Antibody Fv substitutions against an FH2 domain-containing protein

The target is an FH2 domain-containing protein from Heteroderinae, possibly a single domain of it: MFCCGLLDKSELPDHLASALPADVVASINTLLGNKSLSREQKAQQIDDILKTVPDEVLEKLPEPPHFAQLPTEVKDHLKQMRRDCKHKSIAEKKEAFKAYLGTLPPEQQAILMKEMK

The starting Fv, with VH and VL each numbered sequentially: VH: EVQLVQSGAEVKKPGSSVKVSCKASGGIFRNFAFSWVRQAPGQGLEWMGAIIPYYDKTNYAQKFQGRVTITADESTSTAYMELSSLRSEDTAVYYCARQLFPPGGFDYWGQGTLVTVSS VL: NFMLTQPHSVSESPGKTVTISCTRSSGSIDDNDVQWYQQRPGSAPTTVIYEDWGLPSGVPDRFSGSIDSSSNSASLTISGLKTEDEADYYCQSYDDSTKYVVFGGGTKLTVL

In silico complex, binder last:
Amino acid sequence: MFCCGLLDKSELPDHLASALPADVVASINTLLGNKSLSREQKAQQIDDILKTVPDEVLEKLPEPPHFAQLPTEVKDHLKQMRRDCKHKSIAEKKEAFKAYLGTLPPEQQAILMKEMK
Amino acid sequence: EVQLVQSGAEVKKPGSSVKVSCKASGGIFRNFAFSWVRQAPGQGLEWMGAIIPYYDKTNYAQKFQGRVTITADESTSTAYMELSSLRSEDTAVYYCARQLFPPGGFDYWGQGTLVTVSS
Amino acid sequence: NFMLTQPHSVSESPGKTVTISCTRSSGSIDDNDVQWYQQRPGSAPTTVIYEDWGLPSGVPDRFSGSIDSSSNSASLTISGLKTEDEADYYCQSYDDSTKYVVFGGGTKLTVL
């Protein structure tokens, strides 16, 4: 769920591309390069692709900057939320994430909101 | 269930002050920012300022700097907005609204408090 | 400092589709998320779009938000218009430099 800042790029950064299956990378790069898709359409179609990736692979992706400042329990909760919400709509995922943010101190909210942009 | 309940309507004379309350229920009060937004009759929404109770930190729109004071009482989960040196142009509905830590948007709004300033 | 400019009013017939624009005057519309609020006459605002195109629980999926970076604007689109959609609509974003919340001027939607 931490790839949303990529929607303005034409392809995945090397550090993410090297950590994902090659067919997943190719599919996502095709979507990112498609100038006829809106940001919402790209987000939805990328989410559909990521649903096909095993959770173990997604959980091993490099962490965004500043995540080192988050408690381990917060990171673990985010991993569990991603598993629990995997097949929910993007709107439902956003709602669940916002509800969780409200349980955290503002400092941690700011870190998470910055990295999801 | 999240709810923001504001104090009742007020009629004030020019030069006086008004203090409006906003009691929040649902959620962890100190984890949110609380903004005050006003709306003069027939006009749009105007942001006045906000408080983050966790930090006891305020930020005021330049237009209201020096006249507005926003406070919070964590023990009662209540935010307050006080506007001093009232003028007739301050006649408006005053809303409180809750948001995640900025730049988050508002998720819940109070019902509004009409403040009428008349000579 | 930036402004968000909305049309003063829009109108359309029931069952049709309307789009309300929100154009940012300086800096990029992509800098921070755009929210949309609905305000029915005599009522407090309610949130209908958060984070550019997110739908809060209970908001019908005929409401949608979008961002157009090339025109530096956000849009609220309402399809299948109903008379209950008649309201004022405000876009809102955040100015990182001042830490201020910025509202658009509001758009009155009339459903004829």

Every structure and effect on binding described here is a computed prediction, not a measurement.

1. VH P103, in CDR-H3, only grazes target M113. What does P103D do to predicted binding? It weakens it greatly. The design cannot be placed reliably on the target, so its contacts offer no explanation, though proline's rigidity may help shape the loop.

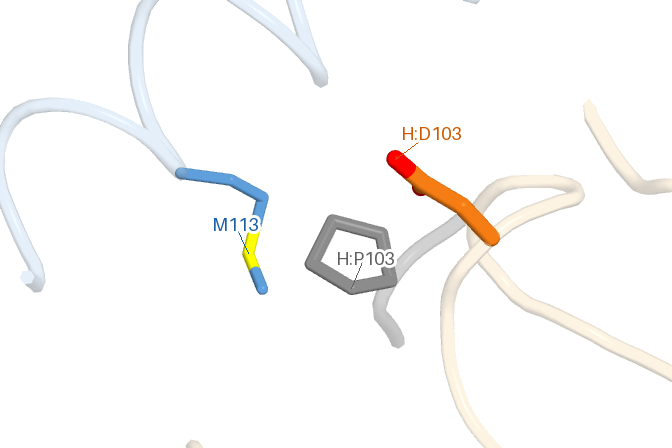
VH P103D beside target M113, with the old side chain gray, the new one orange and the target blue. In every panel, a dashed line is a polar contact in that particular model; the description keeps to bonds found in a majority of the models.

2. VH Y54, in CDR-H2, rests against target P105 and P106. In predicted binding, is Y54M an improvement or a regression from the baseline, the best design so far? A regression. The modelled complex is uncertain, but a flexible methionine probably covers the prolines less well than a flat ring does.

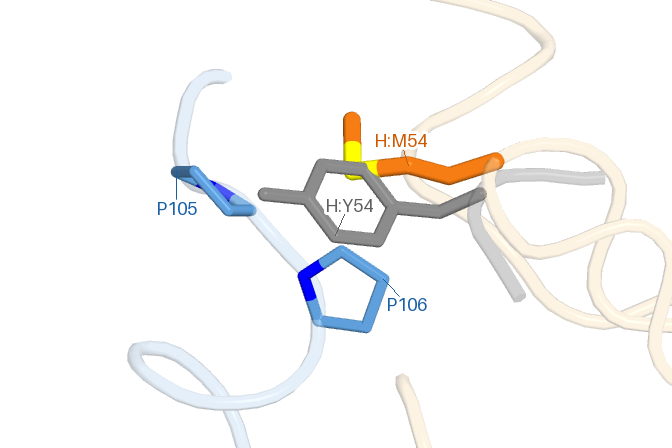
VH Y54M with target P105 and P106.

3. Does VH Y54L, replacing the same ring over target P105 and P106, give the target a stronger predicted partner? No, a much weaker one. Again no dependable binding arrangement emerges. Together with methionine, leucine suggests that hydrophobicity alone is not enough here.

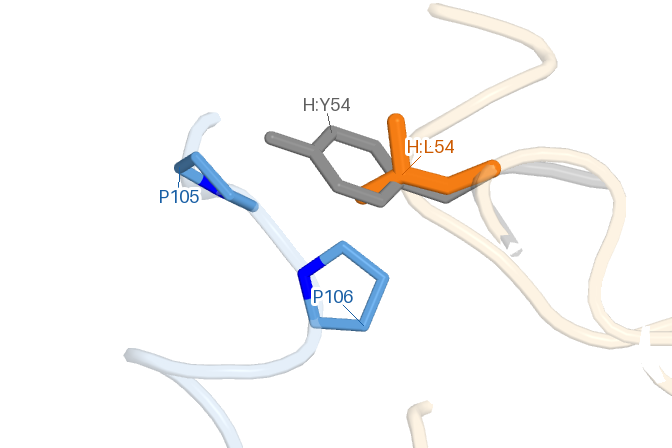
VH Y54L laid onto the earlier design's pose, with target P105 and P106.

4. VL L55, in CDR-L2, has only marginal contact with target A91 and E95. What is L55R expected to do to binding? It strengthens it greatly, and this design becomes the baseline. The arginine forms a salt bridge with target E40, and VL D30 gains one with target R39. A long, positive side chain likely suits this acidic neighborhood better than leucine.

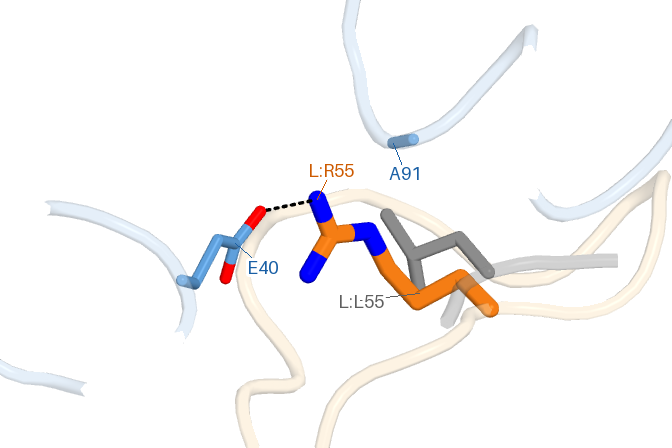
VL L55R with target E40 and A91.

5. VL Y50, a framework residue, lies against target K94, E95 and K98 and hydrogen-bonds to E95. Is Y50H a step forward or back in predicted binding? A step back. Histidine makes no stable contact, perhaps because it is too short. VL W53 gains contacts with target F97, K98 and L101, but salt bridges disappear from VL D30 and D52 to target R39, and from VL E51 to target K94.

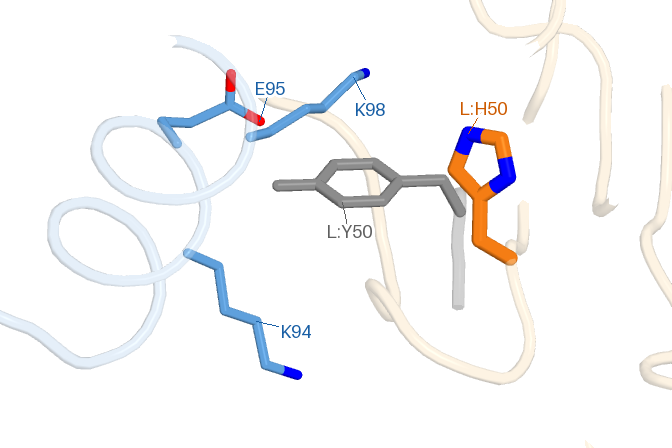
VL Y50H with target K94, E95 and K98.

6. Does VL Y50R, replacing that tyrosine along target K94, E95 and K98, make a stronger predicted partner than the baseline? No, a weaker one. Arginine pairs with target E95 but sits near the positive K98, which may offset the gain. The VL D30 and E51 salt bridges are also lost, as is the contact of VL W53 with target I90.

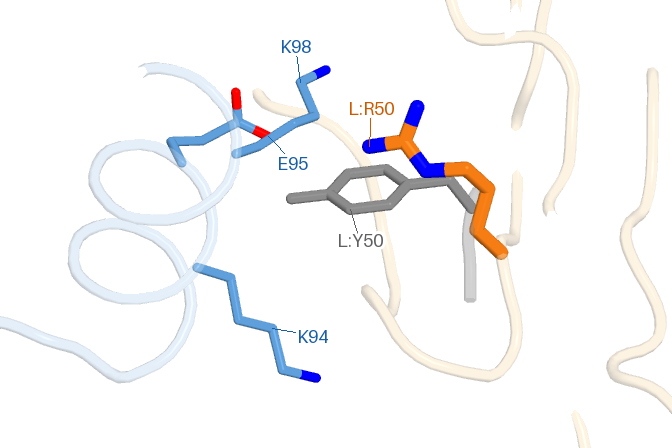
VL Y50R with target K94, E95 and K98.

7. VL G54, in CDR-L2, scarcely reaches target K94. How does G54I affect modelled binding? It strengthens it, and the substitution joins the baseline. Isoleucine settles against A91 and K94 on a target helix, probably filling space that glycine leaves empty. This appears to outweigh the loss of a VL Y50 hydrogen bond to target E95 and of VL W53's contact with target K94.

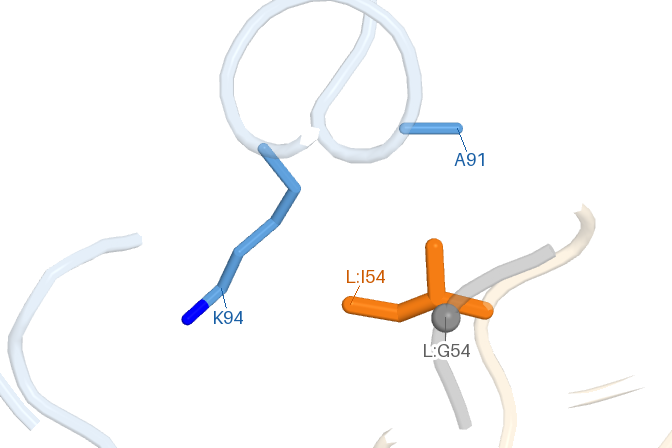
VL G54I with target A91 and K94.

8. VH F101, in CDR-H3, contacts target P106, Q109 and A110, while VL W53, in CDR-L2, contacts target E40, A43 and I90. Are F101I and W53F together a predicted improvement or a regression? An improvement, and both carry forward. VH I101 keeps the old contacts, including a backbone hydrogen bond to target Q109, and adds M113. VL F53 trades target I90 for R39. Elsewhere, VH Y54 gains a hydrogen bond to target E107, and VL Y50 gains contact with target K94. The smaller side chains may fit better, but neither can be credited alone.

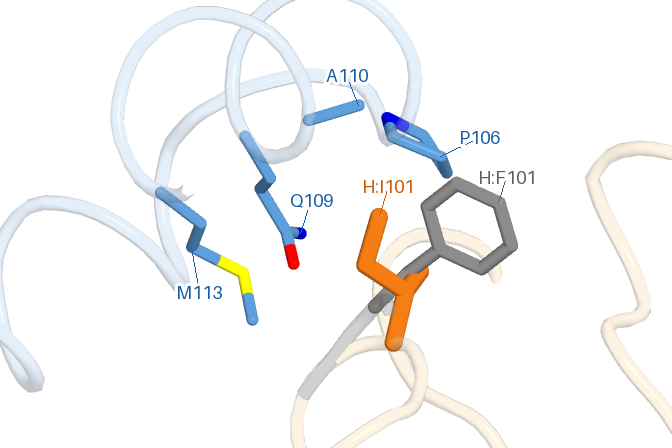
VH F101I with target P106, Q109, A110 and M113.

9. VH Y54 now covers target P105, P106 and E107 and hydrogen-bonds to E107. Is Y54R expected to give the target a stronger partner? No, a weaker one. Arginine retains only target P106 and forms no salt bridge with E107, although VH Y55 picks up a hydrogen bond to that glutamate. The tyrosine ring again seems the better match for the prolines.

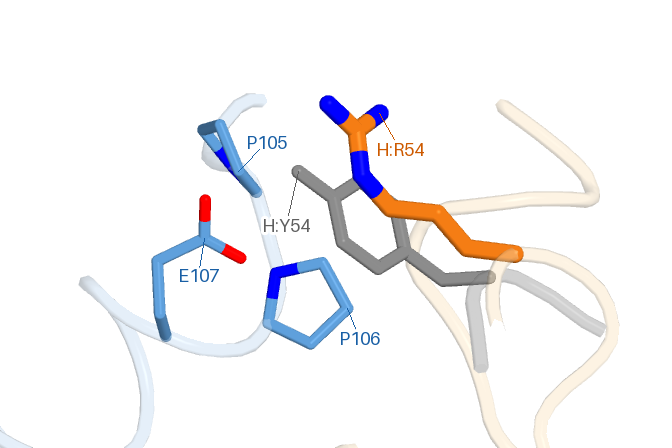
VH Y54R with target P105, P106 and E107.

10. VH Y55, in CDR-H2, leans on target P106. What does Y55K do to computed binding? It weakens it. Lysine finds no lasting contact, VH Y54 loses target P105 and its hydrogen bond to E107, and VH I28 loses target T103. The cost may come from unsettling these neighbors.

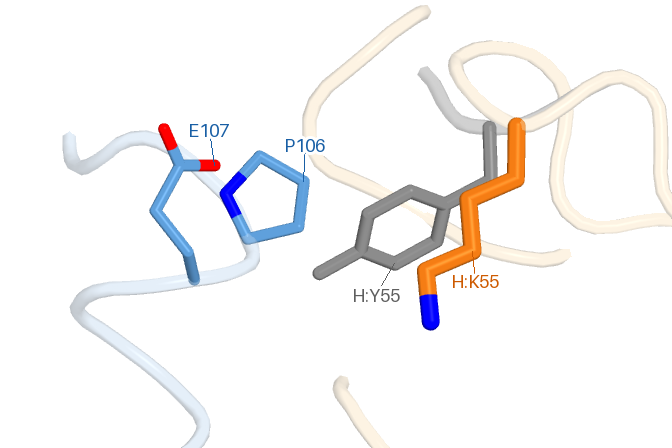
VH Y55K with target P106 and E107.

11. VH N31, in CDR-H1, hydrogen-bonds to the backbone of target G102 and L104, and through its own backbone to target Q109. In predicted binding, is N31W an improvement or a regression? Neither; it performs on par, and the baseline stays. Tryptophan keeps only the Q109 bond but spreads over target T103, L104, P105 and P106, while VH Y54 loses target P105. The broad contact may compensate for the missing bonds.

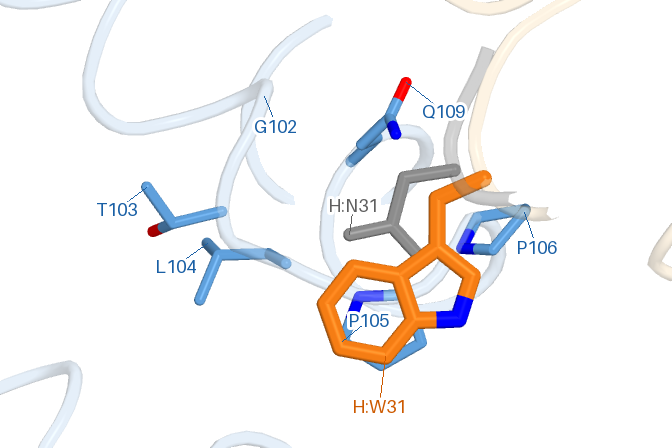
VH N31W with target G102 through P106 and Q109.

12. Does VH N31F, replacing the same asparagine bonded to target G102, L104 and Q109, yield a stronger predicted partner? No, a far weaker one. Phenylalanine touches the same target residues as tryptophan and gives up the same hydrogen bonds, so the contacts do not explain why the two differ.

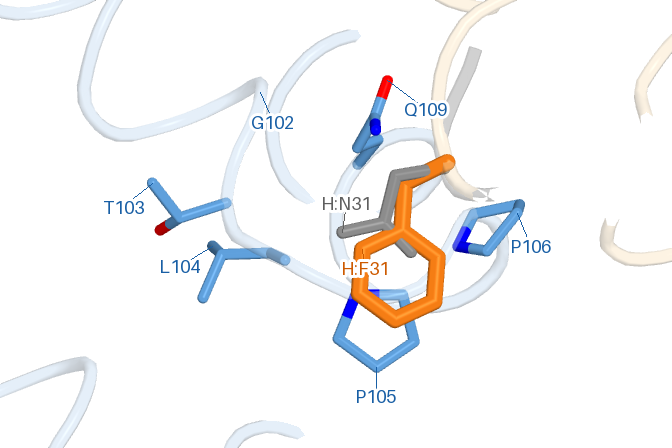
VH N31F with target G102 through P106 and Q109.

13. What does VH Y55N, replacing the ring against target P106, do to predicted binding? Nothing notable; it holds steady, and the baseline keeps tyrosine. Asparagine has no persistent contact, and VH Y54 loses its hydrogen bond to target E107. The ring thus seems dispensable, and lysine's penalty may reflect its charge or the wider disturbance it causes.

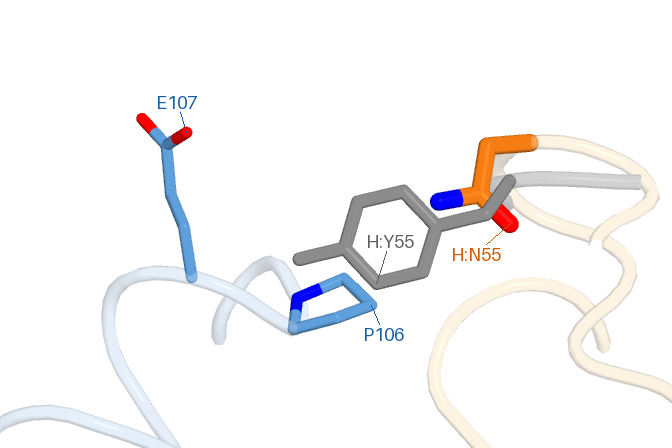
VH Y55N with target P106 and E107.

14. VL Y50 lies along target K94 and K98, and VL F53 against target R39, E40 and A43. Does combining Y50N with F53K improve or worsen modelled binding? It worsens it sharply. VL N50 only brushes target K98, VL K53 contacts just target E40, forming a salt bridge, and VH I101 loses its packing against target Q109, A110 and M113. Removing both rings may loosen the interface broadly, but their shares cannot be separated.

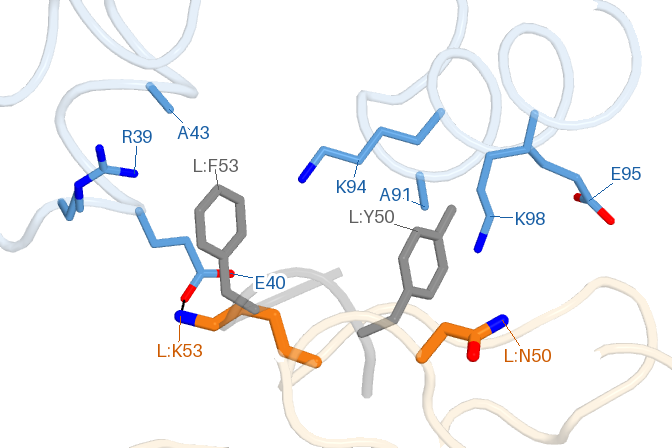
VL Y50N and F53K with target R39, E40, A43, A91, K94, E95 and K98.

15. VL E51, in CDR-L2, sits against target K94 and forms a salt bridge with it. Does E51W make a stronger predicted partner? No, an equivalent one, which is not carried forward. Tryptophan reaches target K94, F97, K98, M113 and M116, and VH D107 gains a salt bridge with target K98. Losses may cancel these gains: the original bridge goes, as do the contacts of VH L100, VH I101 and VL Y50 with target K98, M113 and K94, respectively.

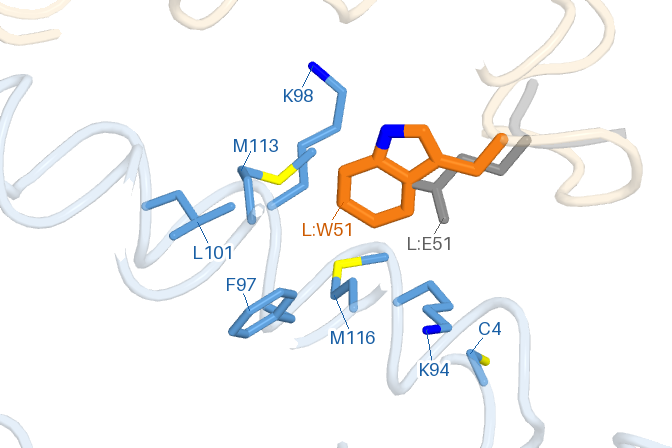
VL E51W with target residues including K94, F97, K98, M113 and M116.

16. VH P102, in CDR-H3, makes glancing contact with target M113. How does P102M change expected binding? Hardly at all, so the baseline stands. Methionine lies against target A110 and M113, but VH I101 loses M113, suggesting that the contact merely passes between neighbors.

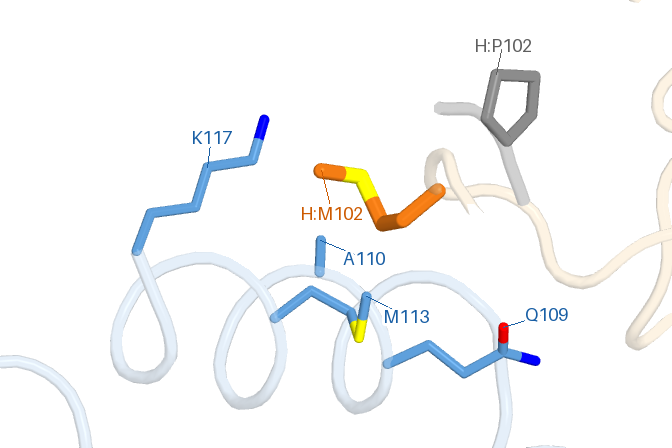
VH P102M with target Q109, A110, M113 and K117.

17. VH N31V replaces the asparagine that hydrogen-bonds to target G102, L104 and Q109. Is it an improvement or a regression in predicted binding? A large regression. No reliable complex is modelled, so the reason is uncertain, but valine offers neither asparagine's side-chain hydrogen bonds nor tryptophan's breadth.

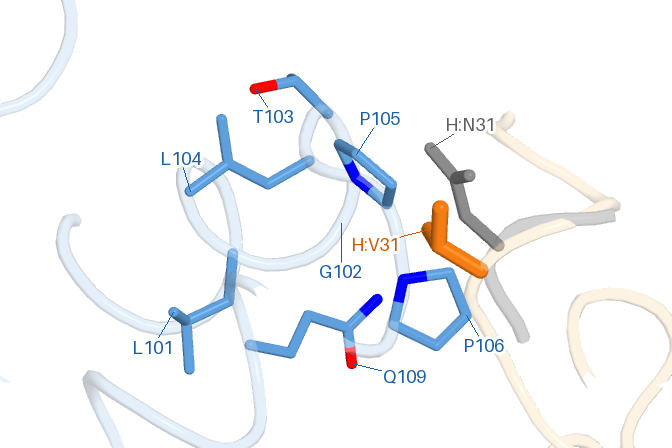
VH N31V laid onto the earlier design's pose, with target L101 through P106 and Q109.

The best design overall carries VH F101I with VL W53F, G54I and L55R. Its interface is confidently modelled, and it is predicted to bind far better than the starting Fv: VH: EVQLVQSGAEVKKPGSSVKVSCKASGGIFRNFAFSWVRQAPGQGLEWMGAIIPYYDKTNYAQKFQGRVTITADESTSTAYMELSSLRSEDTAVYYCARQLIPPGGFDYWGQGTLVTVSS VL: NFMLTQPHSVSESPGKTVTISCTRSSGSIDDNDVQWYQQRPGSAPTTVIYEDFIRPSGVPDRFSGSIDSSSNSASLTISGLKTEDEADYYCQSYDDSTKYVVFGGGTKLTVL

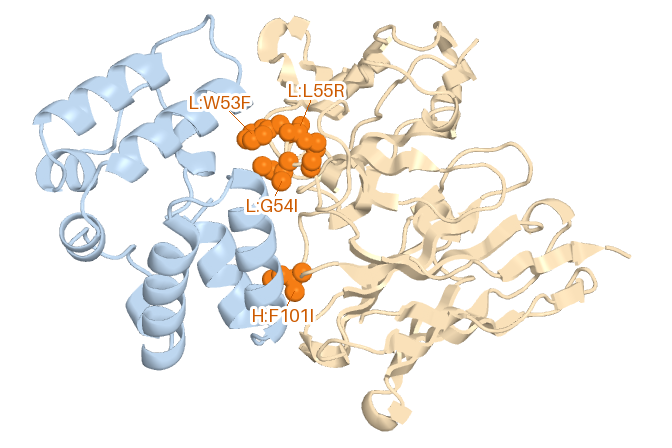
The final complex, with the target pale blue, the binder pale orange and side chains that differ from the start as orange spheres.

On VH, the predictions favor Y54 over target P105 and P106, where methionine, leucine and arginine all fall short. They also favor N31 for hydrogen bonds to the target backbone at G102 and L104; tryptophan is tolerated there, but phenylalanine and valine are costly. In CDR-H3, hydrophobic L100 meets target K98 and L101, and VH I101 spans target P106, Q109, A110 and M113.

On VL, they favor Y50 along target K94 and K98, a ring at position 53 near target E40 and A43, and hydrophobic I54 against target A91 and K94, though the evidence for position 53 comes only from paired substitutions. Arginine at VL 55 brings the largest predicted gain, even though its salt bridge to target E40 is not evident in the final model. There, acidic VL D33, E51 and D52 pair with target K117, K94 and R39, respectively.

The predictions argue against aspartate at VH 103, lysine at VH 55, and histidine or arginine at VL 50. Added bulk is favored where it makes new contact, as at VL 54, and brings no clear benefit where neighbors give up much of the same surface, as at VL 51 and VH 102.